User: What is the target?

Reply: It is a trichome birefringence-like C-terminal domain-containing protein from rosids, possibly just one domain of it.

User: Here is the target sequence: MEEFEGSKFLKRMQHKTLAFVGDSLGRQQFQSLMCMIRGGKERHDVIDVGPEYGIVQARGDVRPSGWAYRFPSTNTTILYSWSSTLCDLQPIDASNPATHYAMHLDRPPAFLRQYIHKLNVLVLNTGHHWNRGKLKANRWVMHLGGVRNTDRKIAVIWKAKNVTVHSIINWVNSQLP

And the starting minibinder: MKKKKKDDKLYLFIFLDNDDDVAKSLEEIEDIDDDDDDEIAELIKEFLKKNAKGTPAKLGFFIFFTRGKKKIKYKYFVS

The two are predicted to dock like this:
Amino acid sequence: MEEFEGSKFLKRMQHKTLAFVGDSLGRQQFQSLMCMIRGGKERHDVIDVGPEYGIVQARGDVRPSGWAYRFPSTNTTILYSWSSTLCDLQPIDASNPATHYAMHLDRPPAFLRQYIHKLNVLVLNTGHHWNRGKLKANRWVMHLGGVRNTDRKIAVIWKAKNVTVHSIINWVNSQLP
Amino acid sequence: MKKKKKDDKLYLFIFLDNDDDVAKSLEEIEDIDDDDDDEIAELIKEFLKKNAKGTPAKLGFFIFFTRGKKKIKYKYFVS
Repeated sequence: MEEFEGSKFLKRMQHKTLAFVGDSLGRQQFQSLMCMIRGGKERHDVIDVGPEYGIVQARGDVRPSGWAYRFPSTNTTILYSWSSTLCDLQPIDASNPATHYAMHLDRPPAFLRQYIHKLNVLVLNTGHHWNRGKLKANRWVMHLGGVRNTDRKIAVIWKAKNVTVHSIINWVNSQLP
Repeated sequence: MKKKKKDDKLYLFIFLDNDDDVAKSLEEIEDIDDDDDDEIAELIKEFLKKNAKGTPAKLGFFIFFTRGKKKIKYKYFVS
């Protein structure tokens, strides 16, 4: 079994972008990789490229939706973007602070729709937020085909997750050159 | 034609719970490519496997490999 080597990883990923998109598991994968790369014998400088991906730096109490860093030595970019469900979540009434959110099971999250063309490796995860408690707490209302879902078969949580997972895989395949 | 971008490929990896019925539905996707020869796929797969070794056994791991064709490779990992 080969030991992980940060400089080998960066060289093999030269001129490429790796994105982790998901919940806290994806954030942990991102943080672990950054730690493994930077914890080696060689020090690897990084620059913050969050603005290139619509990721703003944290200010005060505002939690960032992700991080994006570039290793200039190899032009390797590694980023994380938060997505609880791997589907589009839109306020139904943006002017209402108590708004419900349309949970569009068959639409990828905005980050992917905007930036998929910049990515070479995409690592997805979802699962933790797919339960009744989370849907209620977040005021998510399932939508399919642009309208509120009334199909009781799809309203079952794992069925809805299945729709989203298959939808995002098919969507990613449709974005290939 | 003019210059091509050398990074036109997209590699997709997805992480799902190993008890998830969604993960079982993905097992039916045809595996028509061998990813053992692709350096990027192997590099990322090895990192993901190492990172998963300390996780609970209930976490699953699927690798989907896309190369500008409708070829999806799928593998289920249990830590």

Where does it sit?

Reply: Its first strand pairs with the target strand running through Val121 to Leu124. Its first helix meets the target helix around Val165, and its second lies near target Phe9 and Leu33. All structures and binding outcomes here are in silico predictions, not measurements.

User: The first mutant is I29Y. Binder loop residue Ile29 has no steady target contact. What happens?

Reply: Predicted binding is essentially unchanged. Tyr29 packs against and hydrogen-bonds to target His166, which apparently adds little. The starting sequence remains the working design.

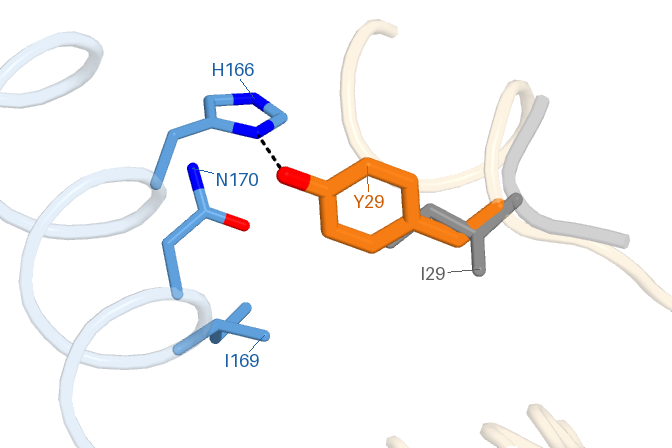
I29Y near target His166, Ile169 and Asn170, with the old side chain gray, the new one orange and target residues blue. In every panel, a dashed line is a polar contact in that particular model; the discussion ignores those that don't recur across predictions.

User: And F13D? Phe13, in the binder's first strand, rests on target Val121 and Val123 and makes backbone hydrogen bonds with Leu122 and Leu124.

Reply: Predicted binding is greatly reduced, and the binder finds no reliable placement. A charge probably suits those valines poorly, and aspartate is a weak strand former.

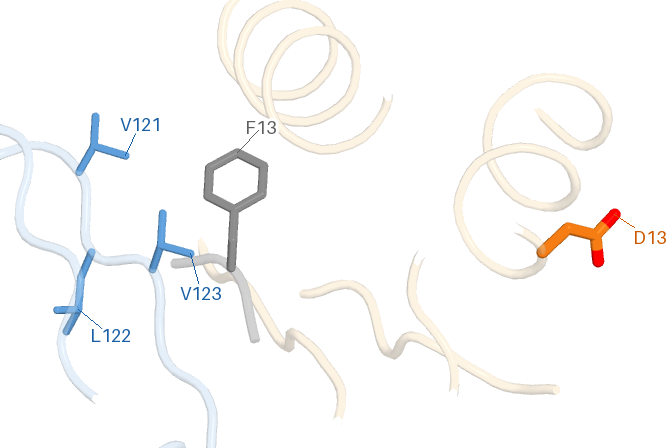
F13D laid onto the earlier pose, beside target Val121, Leu122 and Val123.

User: What about F15I? Phe15, further along that strand, touches target Leu25 and Asn125 and bonds to the Leu124 backbone.

Reply: Predicted binding is improved, so F15I enters the working design. Ile15 keeps only the backbone bond, while binder Ile63 and Phe65 now reach target Ile169 and Val172. A compact, beta-branched residue may favor the strand and let the binder settle differently.

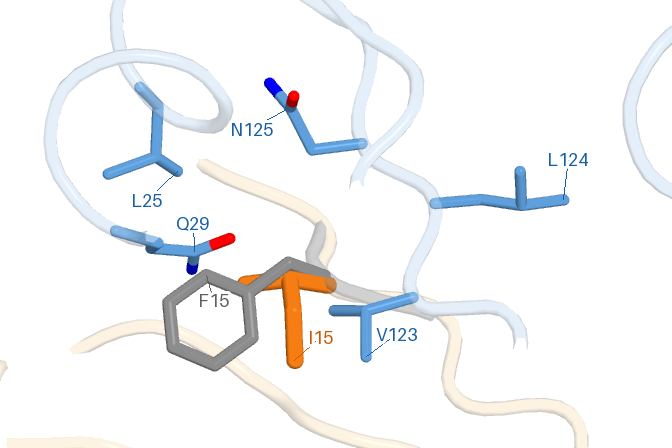
F15I near target Leu25, Val123, Leu124 and Asn125.

User: V22Y/L26K changes the first helix, where Val22 touches target Lys161, Asn162 and Val165, and Leu26 touches Val165 and His166.

Reply: This mutant has reduced predicted binding. Tyr22 loses target Lys161, Lys26 makes no lasting contact, and binder Ser25 loses its hydrogen bonds to target Asn162 and His166. Added bulk or charge could be responsible.

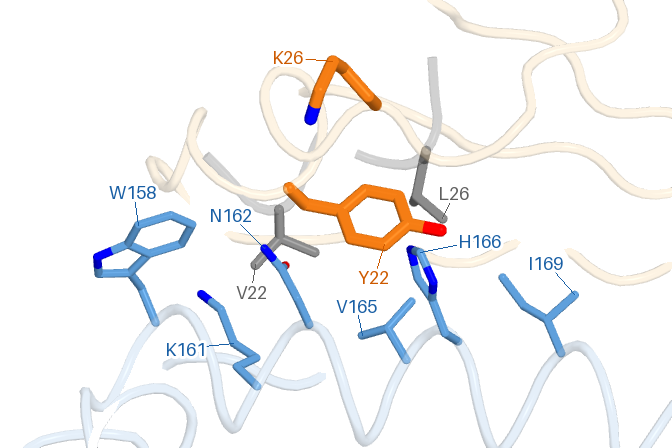
V22Y/L26K facing target Lys161, Asn162, Val165 and His166.

User: How about D17I/K70I? Asp17, in a loop, grazes target Gly127, and Lys70, in the third strand, grazes Ile169 and Asn173.

Reply: Predicted binding is reduced. Ile17 reaches target Leu25 and Ile70 meets Asn173, while binder Leu12 loses target Ile169. These contacts do not reveal which edit hurts.

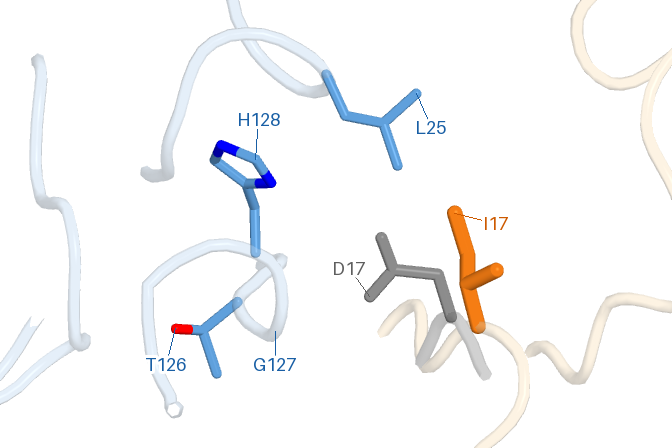
D17I near target Leu25, Gly127 and His128.

User: What does F13D do with Ile15 present? Phe13 still covers target Val121 and Val123.

Reply: Again predicted binding is sharply reduced, with no dependable pose. Ile15 apparently cannot offset the loss of the ring.

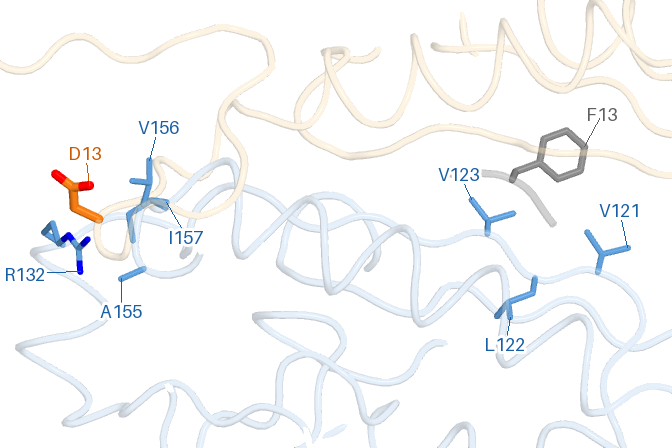
F13D overlaid on the earlier pose, with target residues including Val121, Leu122 and Val123.

User: F13Y/G68L changes that same ring and loop residue Gly68, whose backbone hydrogen-bonds to target Asn173.

Reply: Predicted binding is much reduced. Tyr13 keeps phenylalanine's contacts, but Leu68 loses the bond. The loop may need glycine's flexibility, or the new hydroxyl may suit the valines poorly.

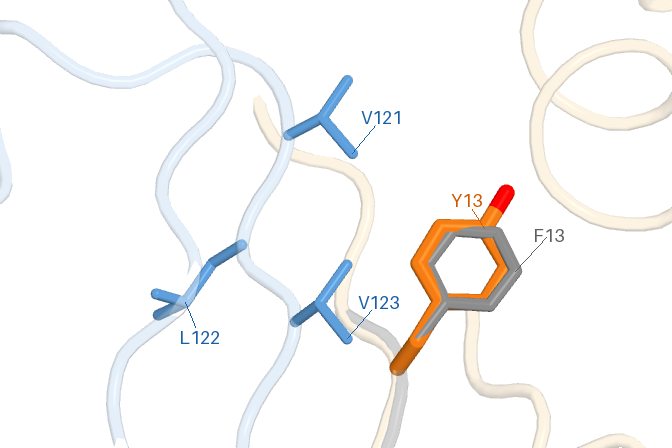
F13Y beside target Val121, Leu122 and Val123.

User: And I15W/L43R? Ile15 bonds to the target Leu124 backbone, and Leu43, in the second helix, lies against target Phe9, Arg12 and Met13.

Reply: The pair leaves predicted binding greatly reduced. Trp15 keeps the bond and reaches target Leu25, while Arg43 gives up the packing and sits near target Arg12. Charge repulsion is plausible, though tryptophan's bulk may also matter.

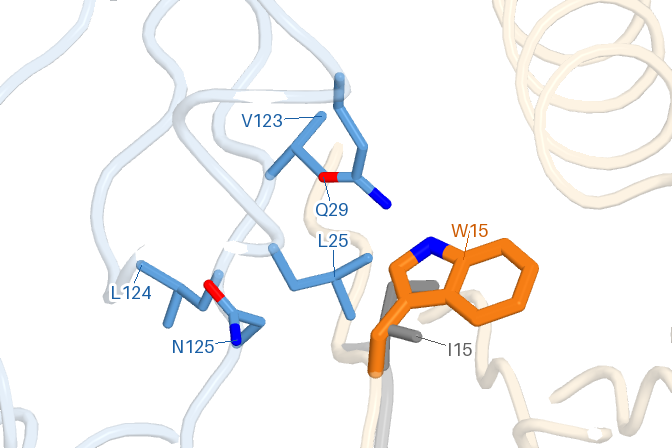
I15W near target Leu25, Gln29 and Leu124.

User: What of I14W/L43Y? Ile14, in the first strand, touches target Ile169, and Leu43 has those same partners.

Reply: Predicted binding is strongly reduced. Trp14 contacts target Leu86, Leu124, Val165, Ile168 and Ile169, and Tyr43 loses Met13. Binder Leu12 also loses target Ile169, so the larger rings may displace their neighbors. More contact need not mean a better fit.

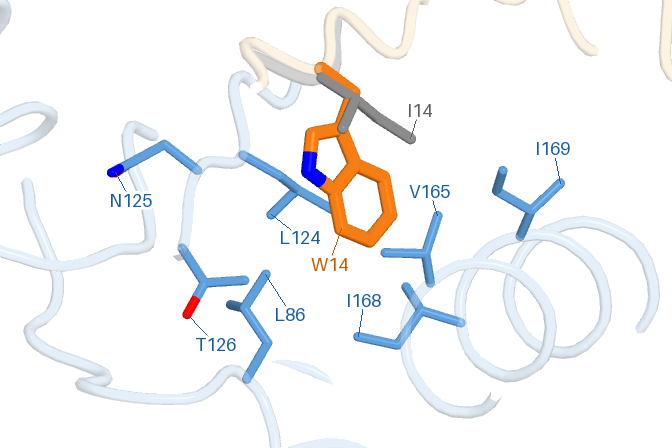
I14W among target Leu86, Leu124, Val165, Ile168 and Ile169.

User: Consider R67K/K70I. Loop residue Arg67 brushes target Leu176 and Pro177, and Lys70 brushes Ile169 and Asn173.

Reply: Predicted binding is improved, and both edits join the working design. Lys67 has no stable contact, while Ile70 lies against target Ile169, Asn170 and Asn173. That nonpolar packing may help, but neither edit is tested alone.

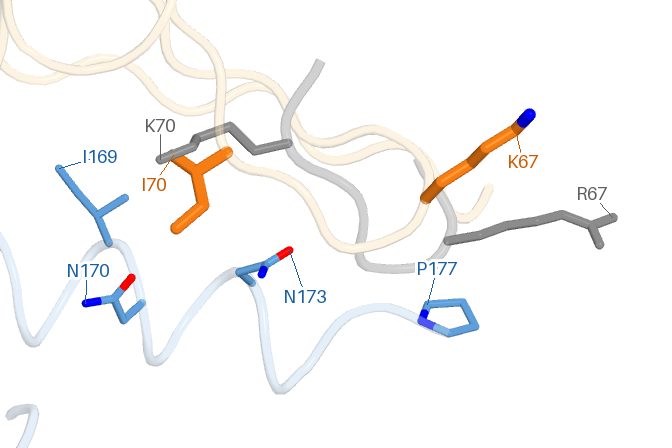
R67K/K70I near target Ile169, Asn170, Asn173 and Pro177.

User: What about D17I/I40L? Asp17 now skims target Gly127, His128 and Lys161, and Ile40, in the second helix, touches Lys16.

Reply: Here predicted binding is reduced. Ile17 meets target Leu25 and Leu40 adds Arg12 and Met13, but binder Asn51 loses its hydrogen bond to target Gln28. The loop may prefer a polar residue at 17.

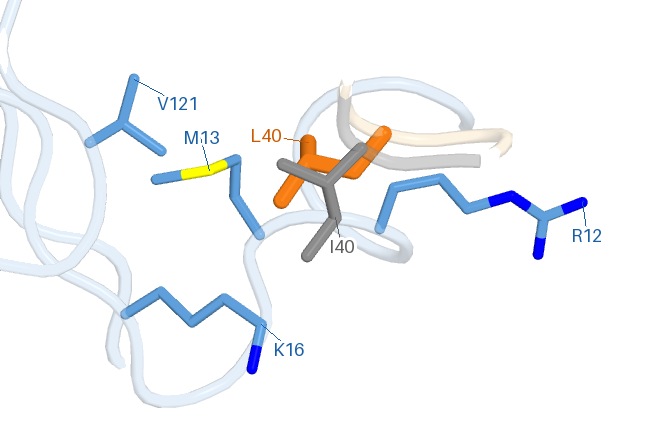
I40L near target Arg12, Met13 and Lys16.

User: And D17I/L43D? Asp17 is as before, and Leu43 now rests on target Phe9 and Arg12.

Reply: Predicted binding is again reduced. Asp43 keeps those partners and forms a salt bridge with target Arg12, while Ile17 meets Leu25. Every mutant so far with D17I loses ground, which makes it a suspect, although it never appears alone.

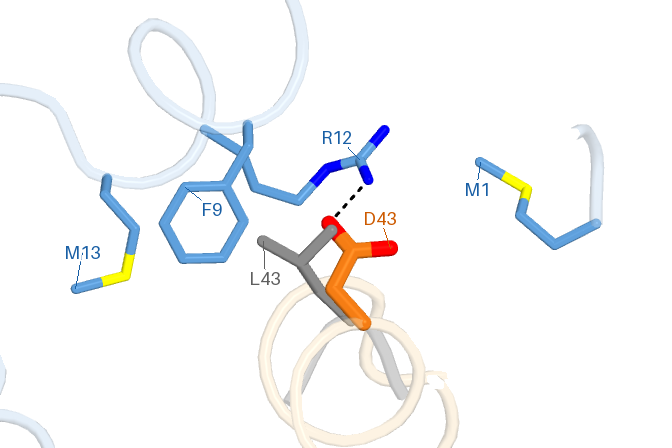
L43D beside target Phe9, Arg12 and Met13.

User: F13D/D21E alters Phe13, on the target valines, and Asp21, which touches target Trp158 from the first helix.

Reply: Predicted binding is heavily reduced. Glu21 still touches target Trp158, but Asp13 holds neither the valines nor the strand pairing. Given its effect alone, F13D is the likely cause.

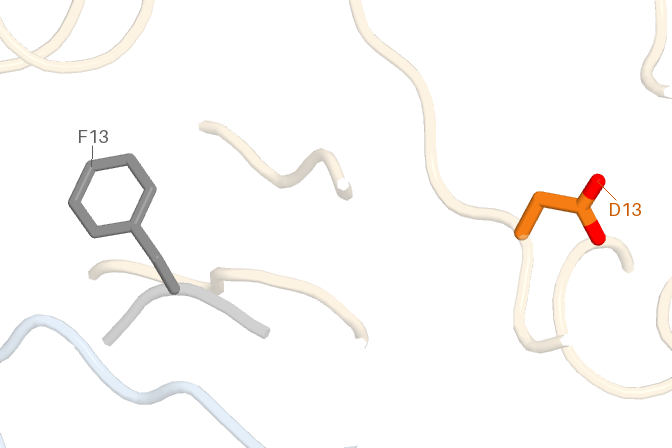
F13D with the old binder laid onto the new pose, and no target residue near enough to draw.

User: How does F13Y/E39D fare? Phe13 has its usual partners, and Glu39, in the second helix, only just reaches target Arg12.

Reply: Its predicted binding is reduced. Tyr13 preserves the old contacts and Asp39 gains a salt bridge to target Arg12, so the contacts offer no explanation. Burying tyrosine's hydroxyl might carry a cost.

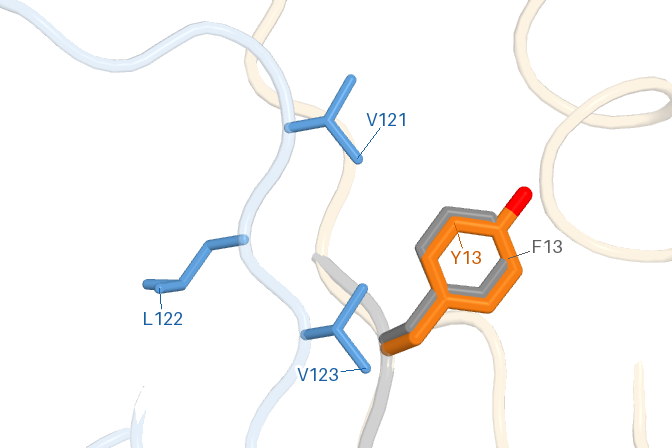
F13Y against target Val121, Leu122 and Val123.

User: And L48K/G68T? Leu48, in the second helix, touches target Val123, and Gly68 bonds to Asn173.

Reply: Predicted binding is greatly reduced. Neither new residue holds a contact, and binder Ile40 and Ile44 lose their target partners too. A charge at a nonpolar position or a stiffer loop could be shifting the binder.

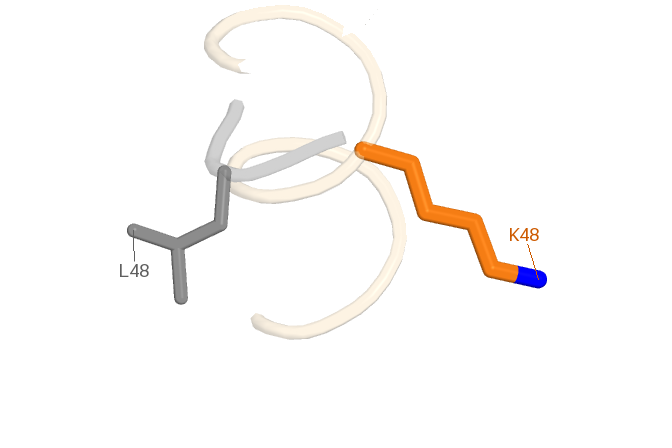
L48K with the old binder laid onto the new pose, and no target residue within drawing range.

User: What about I15M/I29Y? Ile15 bonds to the target Leu124 backbone, and Ile29 grazes His166.

Reply: Predicted binding is reduced. Met15 keeps the bond. Tyr29 hydrogen-bonds to target His166 and reaches Ile169, while binder Leu26 loses His166. Since I29Y was neutral earlier, losing the branched residue at 15 is the likelier cause, though the background differs.

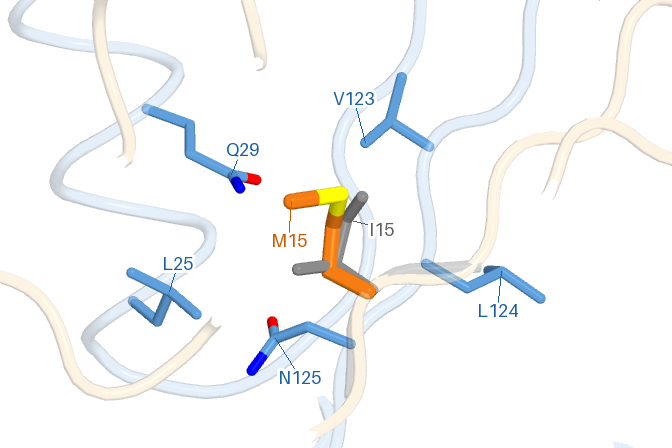
I15M near target Leu25, Val123 and Leu124.

User: Which design is best overall, and what does this target want?

Reply: The best carries F15I/R67K/K70I, with a confidently modelled interface and improved predicted binding over the start: MKKKKKDDKLYLFIILDNDDDVAKSLEEIEDIDDDDDDEIAELIKEFLKKNAKGTPAKLGFFIFFTKGKIKIKYKYFVS

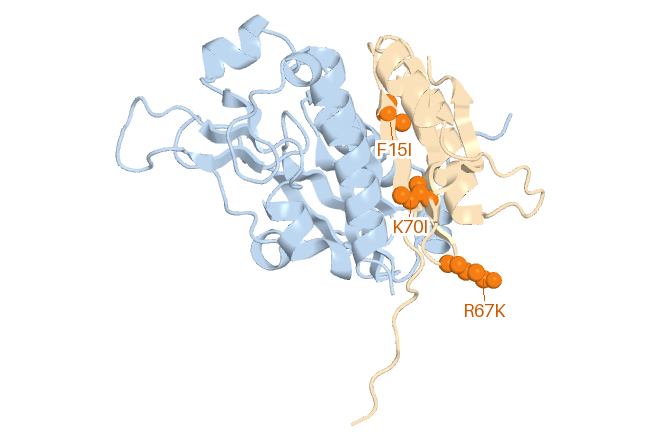
The final complex, with the target pale blue, the binder pale orange and the changed side chains as orange spheres.

The predictions favor a nonpolar binder strand paired with target Asn120 to Leu124, with Phe13 covering the valines and compact isoleucines at 14 and 15. Aspartate at 13 is the clearest thing to avoid.

Evidence elsewhere comes from paired edits and is less certain. It favors binder Val22 and Leu26 against target Val165, Leu43 against target Phe9, and Leu48 against target Val123. Near target Asn173, it favors binder Gly68 for the backbone bond and Ile70, alongside Lys67, for packing. It argues for keeping binder Asp17, and against tyrosine at 13, large rings at 14, 15 or 43, and positive charge at 26, 43 or 48.